Mutating a nanobody against a YdaS family helix-turn-helix protein

The target, a YdaS family helix-turn-helix protein: MTLDDFLNSKSPKMSHAAFAELIDASQATVSRYLNGDRFPPPETIRKIVSATKGKVTADDLLVGFERAKKAKASESAA

The starting nanobody, numbered sequentially like the target: QVQLQESGGGLVQPGGSLRLSCAASGSIVSTYLMGWYRQPPGKQREWVATIFSSGFIMYADSVKGRFAISRDNAKNTVYLQMNDLKPEDTAVYYCNALRGIKESWGQGTQVTVSS

A model of the two together, with the target as the first chain:
């Protein structure tokens, strides 16, 4: 599943700040990953995969990033 | 799990080239996030290059344009071609494999760039 799907799968939904604590990153950094503004370096990919117990894979992060970039491009053009 | 064995390290002059190999056994490299890392003397391990299961490739800025990662699925091996080597490239180079939560490291191979 994408990282966005993982956060939304929690009850209650997991915030960007809460996930940032799990991977020892800032909230701003996690927000950038989810918004398609930044792709995580491999060390951070490992932390994300571990924190999600493998539900979010490295390939899932790539798919989610490209999807978020497309969504921003469409929003700007509209 | 997957076992990784690096080779191809050695002593080389500045401007020289080396090709590192990471031979895998116990599993297929094309199903992993495969990567090269290095630990310079007295410094923390740093990322060098990554090839995704999909074939997407990333490099650290310090090696971009000089290093090339590749994968040979028939030989179950990942390579790091290192060109235009500099003294600051001196490090132990490690191969890494990640699939889901499972991570494997090789033993490392020494690369020394010295005049």
């Amino acid at each position: 599943m994408t990282l966005d799907d993982f956060l939304n799968s929690k009850s209650p939904k997991m915030s960007h700040a809460a996930f940032a604590e799990l991977i020892d990153a800032s909230q701003a950094t996690v927000s950038r990953y989810l918004n398609g503004d930044r792709f995580p370096p491999p060390e951070t990919i490992r932390k994300i995969v571990s924190a999600t117990k493998g539900k979010v894979t490295a390939d899932d992060l790539l798919v989610g990033f490209e999807r978020a970039k497309k969504a921003k491009a469409s929003e700007s053009a509209a | 799990q997957v076992q990784l064995q690096e080779s191809g390290g050695g002593l080389v002059q500045p401007g020289g080239s080396l090709r590192l190999s990471c031979a895998a056994s116990g599993s297929i490299v094309s199903t992993y996030l495969m990567g090269w890392y290095r630990q310079p003397p007295g410094k923390q391990r740093e990322w060098v290059a990554t090839i995704f299961s999909s074939g997407f490739i990333m490099y650290a800025d310090s090696v971009k344009g000089r290093f090339a990662i590749s994968r040979d699925n028939a030989k179950n091996t990942v390579y790091l071609q290192m060109n235009d080597l500099k003294p600051e490239d001196t490090a132990v180079y490690y191969c890494n494999a990640l699939r889901g939560i499972k991570e494997s490291w090789g033993q490392g191979t020494q690369v020394t760039v010295s005049s």

All structures and outcomes here come from computed predictions, and no affinity has been measured.

Trial 1 changes the nanobody's Met58 to Trp in CDR2. The starting design has no reliable pose, so Met58 has no contacts to assign. The variant scores below the start and is dropped. It too lacks a dependable placement, leaving no structural explanation.

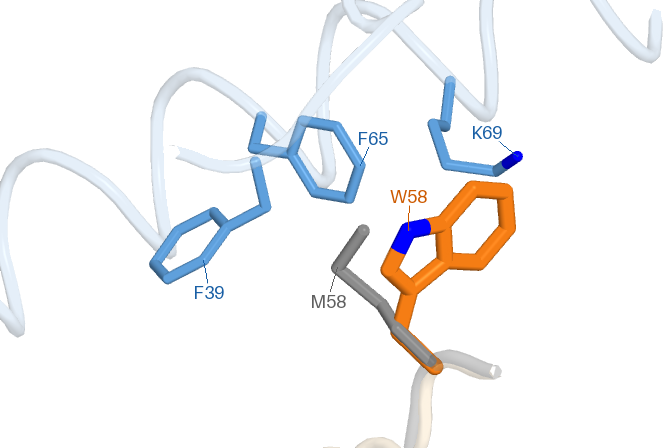
Met58 to Trp near target Phe39, Phe65 and Lys69, with the old binder laid onto the new pose and the old side chain gray, the new one orange and target residues blue. The close-ups each come from a single predicted structure, whose polar contacts are dashed; the text follows the consensus of the predictions, so the two can differ.

Trial 2 mutates Leu98 to Gln in CDR3, another residue without defined partners. This is predicted to weaken binding. The pose remains uncertain, so we cannot say what the polar amide encounters.

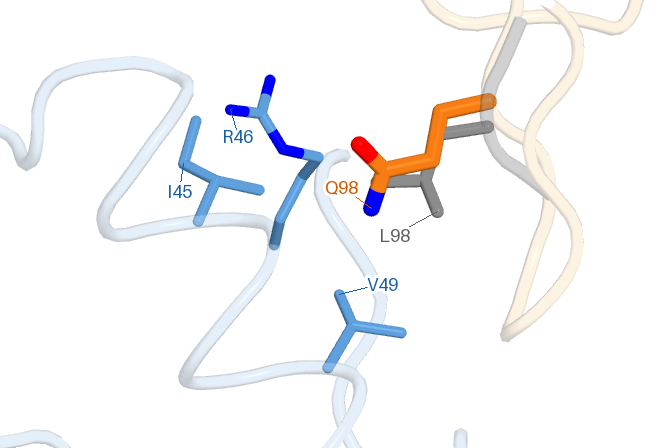
Leu98 to Gln, with target Ile45, Arg46 and Val49.

Trial 3 combines Phe52 to Tyr in CDR2 with Asn96 to Gln and Ile101 to Trp in CDR3, none with established contacts. The combination scores below the start. All three side chains grow, but without a trustworthy pose none can be singled out.

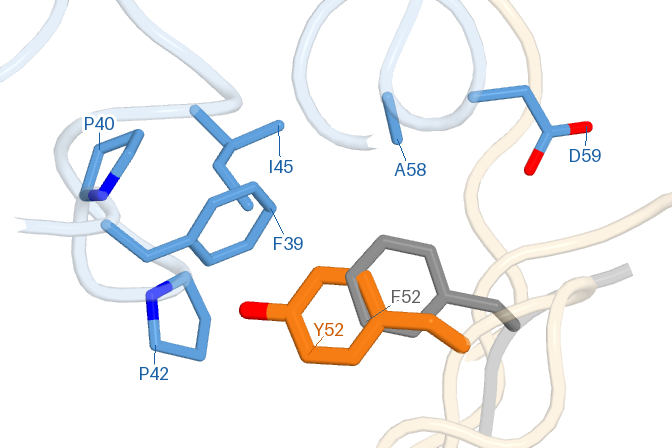
Phe52 to Tyr, with target Phe39, Pro40, Pro42, Ile45, Ala58 and Asp59.

Trial 4, again from the unplaced starting design, makes Phe52 to Met, Met58 to Trp and Ile101 to Leu. It scores far above the start and becomes the best design so far, now with a confident pose. Met52 lies against the target's Phe39, Ala58, Asp59 and Leu62. Trp58 covers target Phe39, Pro42 and Ile45 and hydrogen bonds to the backbone of Pro40, while Leu101 meets the target helix bearing Arg46, Val49 and Ser50. A flexible methionine and a broad indole plausibly suit this largely nonpolar surface. Trp58 alone did not help, however, and the credit belongs to the set.

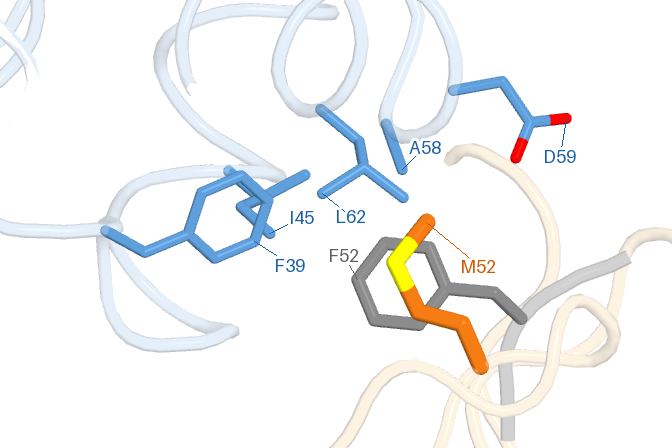
Phe52 to Met, with target Phe39, Ile45, Ala58, Asp59 and Leu62.

In trial 5 the mutation is Phe56 to Val, at a CDR2 ring that rests on the target's Phe39, Leu62 and Phe65. Predicted binding weakens sharply, and the pose becomes unreliable. Valine is probably too short to span those three hydrophobic side chains.

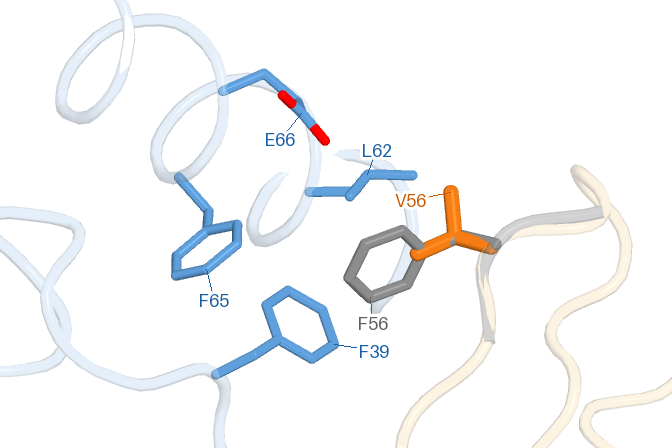
Phe56 to Val, laid onto the earlier design's pose, with target Phe39, Leu62, Phe65 and Glu66.

Trial 6 changes Trp58 to Ile, replacing the indole that touches target Phe39, Pro42 and Ile45 and bonds to the Pro40 backbone. It scores below the best design so far. Ile58 keeps only Phe39, and the nanobody's Leu101 also loses contact with target Arg46. The smaller surface and missing hydrogen bond donor likely account for the drop.

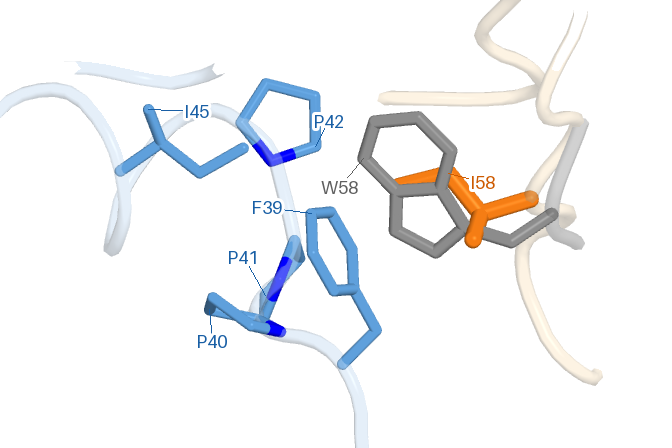
Trp58 to Ile, with target Phe39, Pro40, Pro41, Pro42 and Ile45.

Trial 7 takes Met52 to Asp, where the methionine contacts target Phe39, Ala58, Asp59 and Leu62. The variant scores far below the best design so far and cannot be placed with confidence. A carboxylate here would presumably give up water for nonpolar neighbors while facing the like charge of target Asp59.

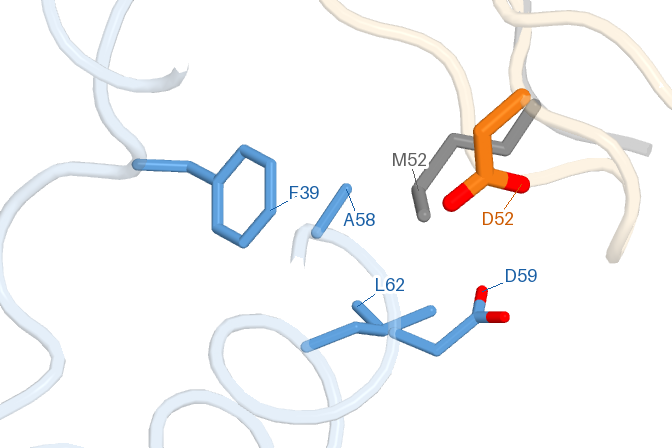
Met52 to Asp, laid onto the earlier design's pose, with target Phe39, Ala58, Asp59 and Leu62.

Leu101 to Arg, in trial 8, alters the side chain lying along target Arg46, Val49 and Ser50. The mutation is predicted to weaken binding. Arg101 makes no lasting contact, perhaps because its charge is repelled by Arg46 and is a poor match for Val49.

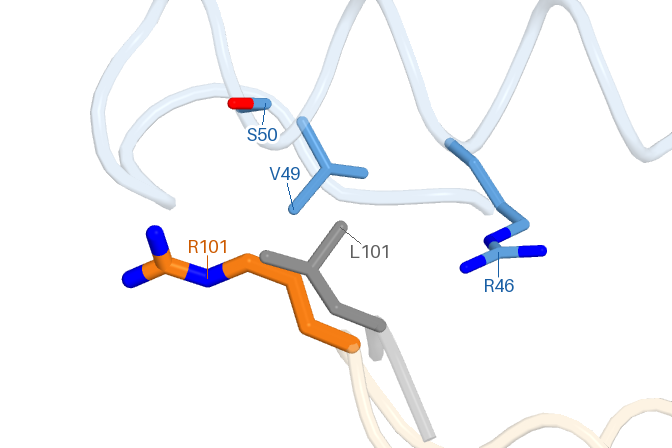
Leu101 to Arg, with target Arg46, Val49 and Ser50.

Trial 9 brings together Phe56 to Val, Leu98 to Phe and Leu101 to Val. On the target, Phe56 touches Phe39, Leu62 and Phe65, Leu98 touches Arg46, and Leu101 touches Arg46, Val49 and Ser50. The result scores far below the best design so far, with no reliable pose. Val56 did as much by itself, so we learn little about the other two.

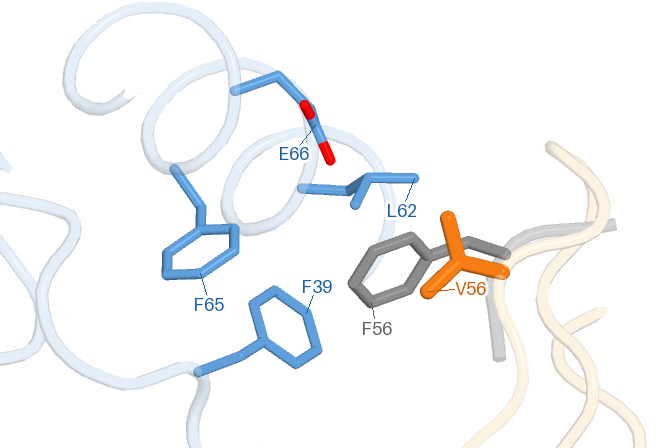
Phe56 to Val, with target Phe39, Leu62, Phe65 and Glu66.

Trial 10 makes Phe56 to Tyr, Trp58 to Met and Gly100 to Gln. The two aromatics share target Phe39, with Phe56 also reaching Leu62 and Phe65 and Trp58 reaching Pro40, Pro42 and Ile45, while Gly100 in CDR3 only grazes Arg46. Binding is predicted to weaken greatly, and the placement becomes uncertain. Losing the indole is a reasonable suspect, but the added hydroxyl and the loss of a flexible glycine cannot be separated from it.

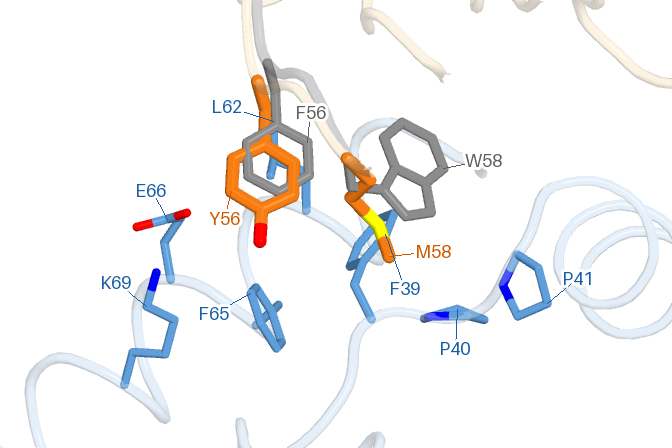
Phe56 to Tyr and Trp58 to Met, with target Phe39, Pro40, Pro41, Leu62, Phe65, Glu66 and Lys69.

Trial 11 mutates Glu103 to Gln, at a CDR3 residue that lies against target Arg46 and forms a salt bridge with it. The variant scores above the best design so far and takes its place. Gln103 keeps the packing without the salt bridge, and the nanobody's Leu101 gains a backbone hydrogen bond to Arg46. The ion pair may have been worth little after the cost of shedding water, or the neutral amide may let the loop settle better.

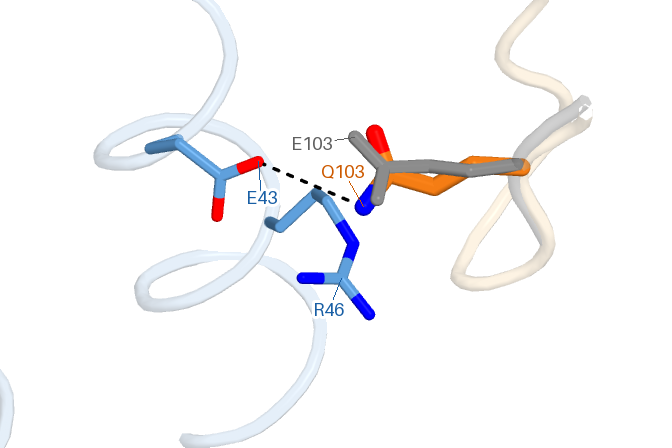
Glu103 to Gln, with target Glu43 and Arg46.

Trial 12 tries Leu101 to Val. The leucine contacts target Arg46, Val49 and Ser50, and has that backbone bond to Arg46. The variant scores about level with the best design so far, and leucine stays. Valine keeps everything except the packing on Arg46, suggesting that a smaller nonpolar group suffices.

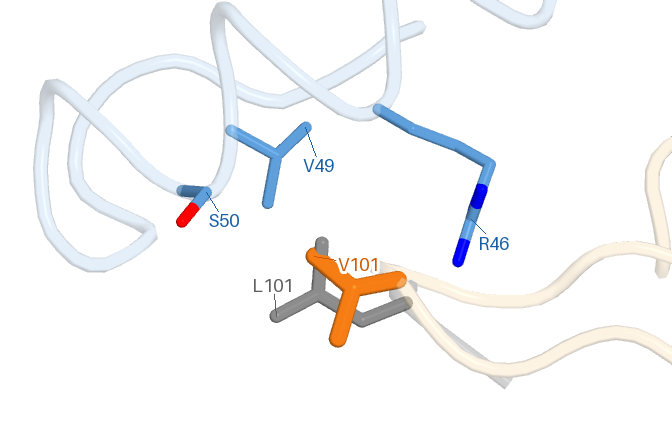
Leu101 to Val, with target Arg46, Val49 and Ser50.

Trial 13 changes Trp58 to Phe, at the residue spanning target Phe39, Pro42 and Ile45 and bonding to the Pro40 backbone. It scores far below the best design so far, and confidence in the pose is lost. Phenylalanine, like isoleucine, is smaller and lacks the indole NH, so aromatic character alone seems insufficient. The contacts do not explain why isoleucine retained a pose.

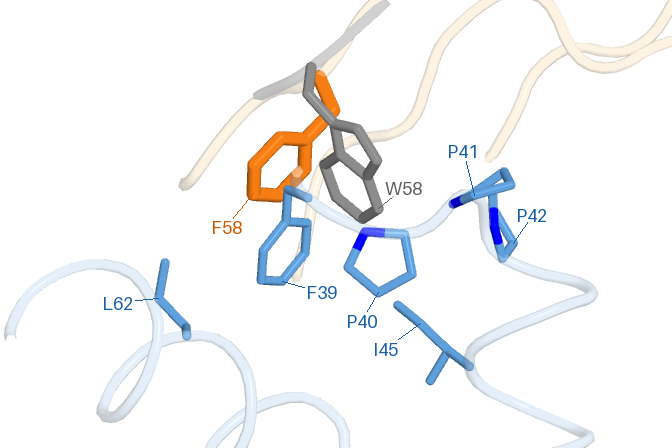
Trp58 to Phe, laid onto the earlier design's pose, with target Phe39, Pro40, Pro41, Pro42, Ile45 and Leu62.

Trial 14 makes Phe56 to Ile, at the ring contacting target Phe39, Leu62 and Phe65. This is predicted to weaken binding substantially, leaving no dependable pose. With both valine and isoleucine faring badly, the patch appears to need the reach and flat face of a ring.

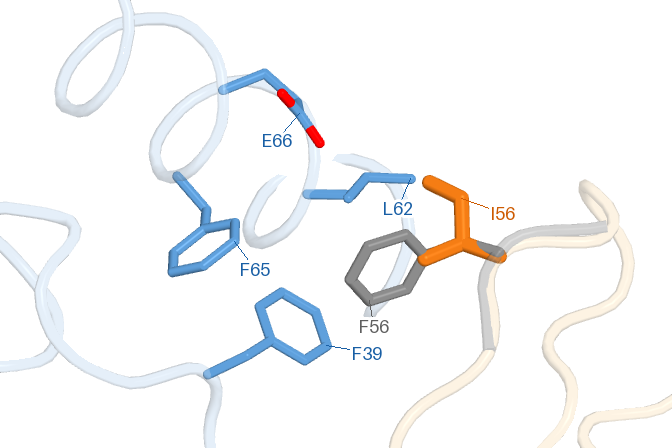
Phe56 to Ile, laid onto the earlier design's pose, with target Phe39, Leu62, Phe65 and Glu66.

Trial 15 returns to Leu98 to Gln, with the leucine now resting against target Arg46. The mutation is predicted to strengthen binding, and this becomes the best design so far. Gln98 packs against target Pro42 and Arg46 and hydrogen bonds to both, reaching Pro42 at its backbone. In the nanobody, Gln103 gains a hydrogen bond to Arg46 as Leu101 loses its own. An amide can both donate and accept, which likely suits a backbone carbonyl beside an arginine. The same mutation scored below the start in trial 2, so its benefit seems to depend on the rest of the interface being in place.

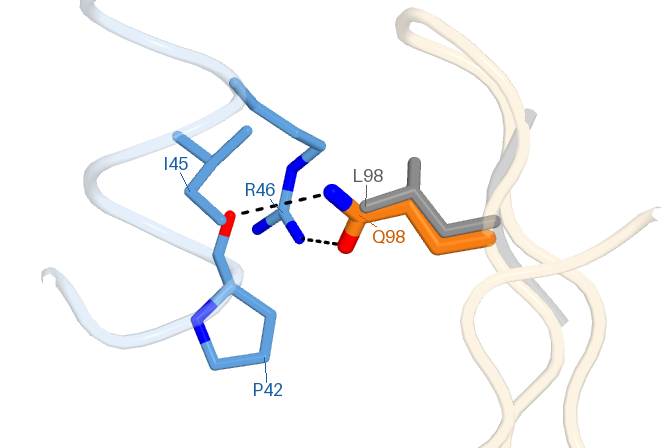
Leu98 to Gln, with target Pro42, Ile45 and Arg46.

Trial 16 changes Thr50 to Asn, at a CDR2 residue touching target Pro42. The variant scores far below the best design so far. Asn50 still touches Pro42, but the nanobody's Leu33 loses target Ala58, Met52 loses Asp59 and Trp58 loses Pro42. The longer, more polar side chain probably disturbs how its neighbors sit.

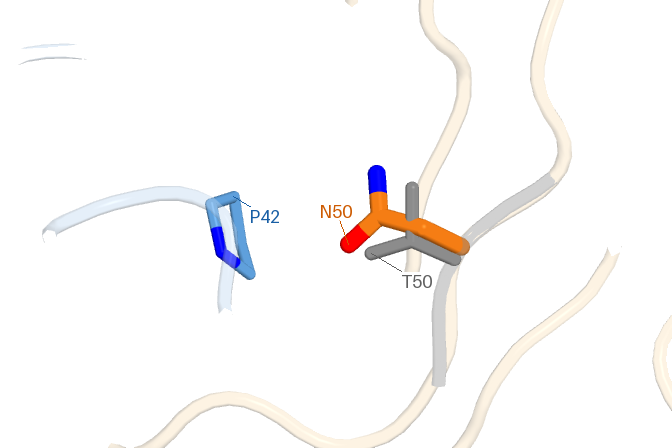
Thr50 to Asn, with target Pro42.

Leu101 to Ile follows in trial 17, at the contact with target Arg46, Val49 and Ser50. Predicted binding is essentially unchanged, and leucine is kept. Like valine, isoleucine holds Val49 and Ser50 without packing on Arg46, so that contact looks dispensable here.

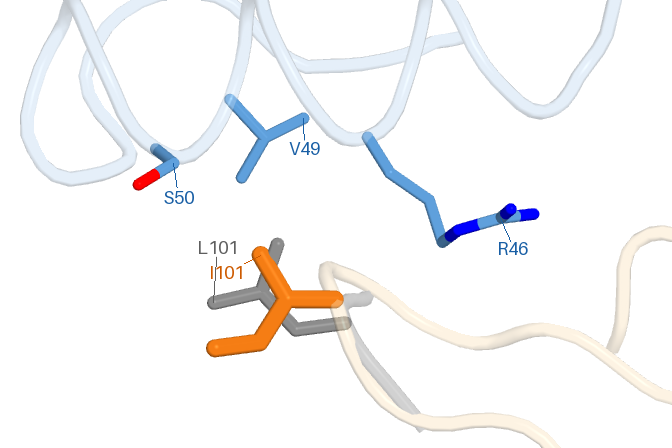
Leu101 to Ile, with target Arg46, Val49 and Ser50.

Trial 18 mutates Arg99 to Glu, a CDR3 residue with no persistent target partner. It scores about the same as the best design so far and is not adopted. Glu99 also stays clear of the target, which likely explains why reversing the charge matters so little.

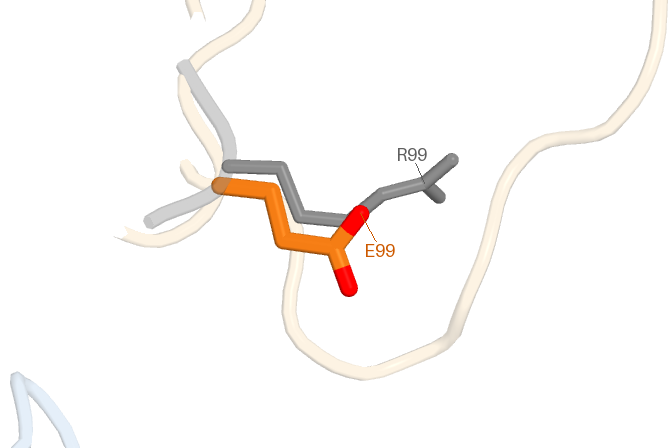
Arg99 to Glu, with no target residue close enough to be drawn.

Trial 19 takes Gly100 to Glu, where the glycine just brushes target Arg46. Predicted binding hardly moves, and glycine remains. The glutamate is equally peripheral and forms no salt bridge, so its charge seems to go unused.

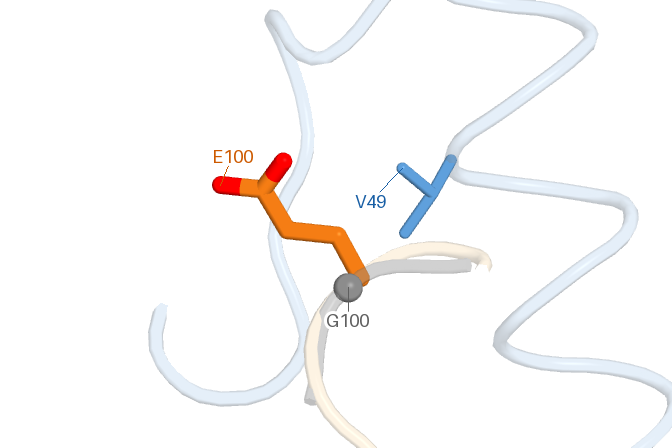
Gly100 to Glu, with target Val49.

The best design overall comes from trial 15. It carries Phe52 to Met, Met58 to Trp, Leu98 to Gln, Ile101 to Leu and Glu103 to Gln, and scores far above the start with a confidently predicted interface.

Its sequence: QVQLQESGGGLVQPGGSLRLSCAASGSIVSTYLMGWYRQPPGKQREWVATIMSSGFIWYADSVKGRFAISRDNAKNTVYLQMNDLKPEDTAVYYCNAQRGLKQSWGQGTQVTVSS

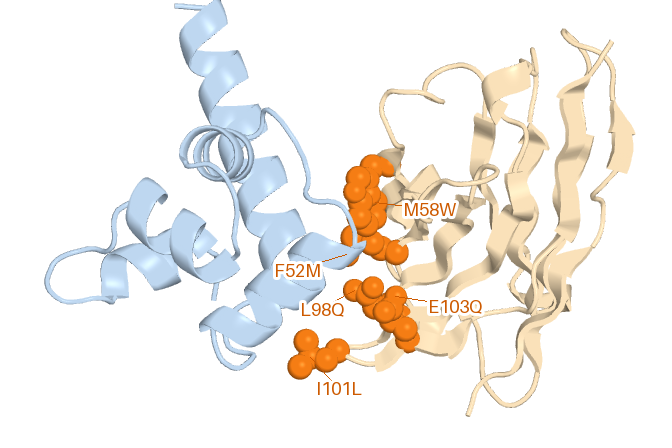
The final complex, with the target pale blue, the nanobody pale orange and side chains that differ from the start as orange spheres.

The predictions favor a binder that covers the hydrophobic surface around target Phe39 with three CDR2 side chains: a flexible, nonpolar Met52, an aromatic Phe56 reaching target Leu62 and Phe65, and Trp58, which combines broad packing with a bond to the target's Pro40 backbone. They disfavor aspartate at nanobody position 52, branched aliphatics at 56, smaller replacements at 58, and asparagine in place of the compact Thr50.

Around target Arg46, the predictions prefer neutral amides at nanobody positions 98 and 103, even at the cost of a salt bridge. Position 101 wants an aliphatic group against target Val49 and Ser50, with arginine best avoided, while 99 and 100 tolerate glutamate without gain. The modelled interface also includes the nanobody's Leu33 on target Ala58, framework Trp47 on target Pro41 and Pro42, and a salt bridge from framework Asp61 to target Arg38, though these three nanobody positions remain untested.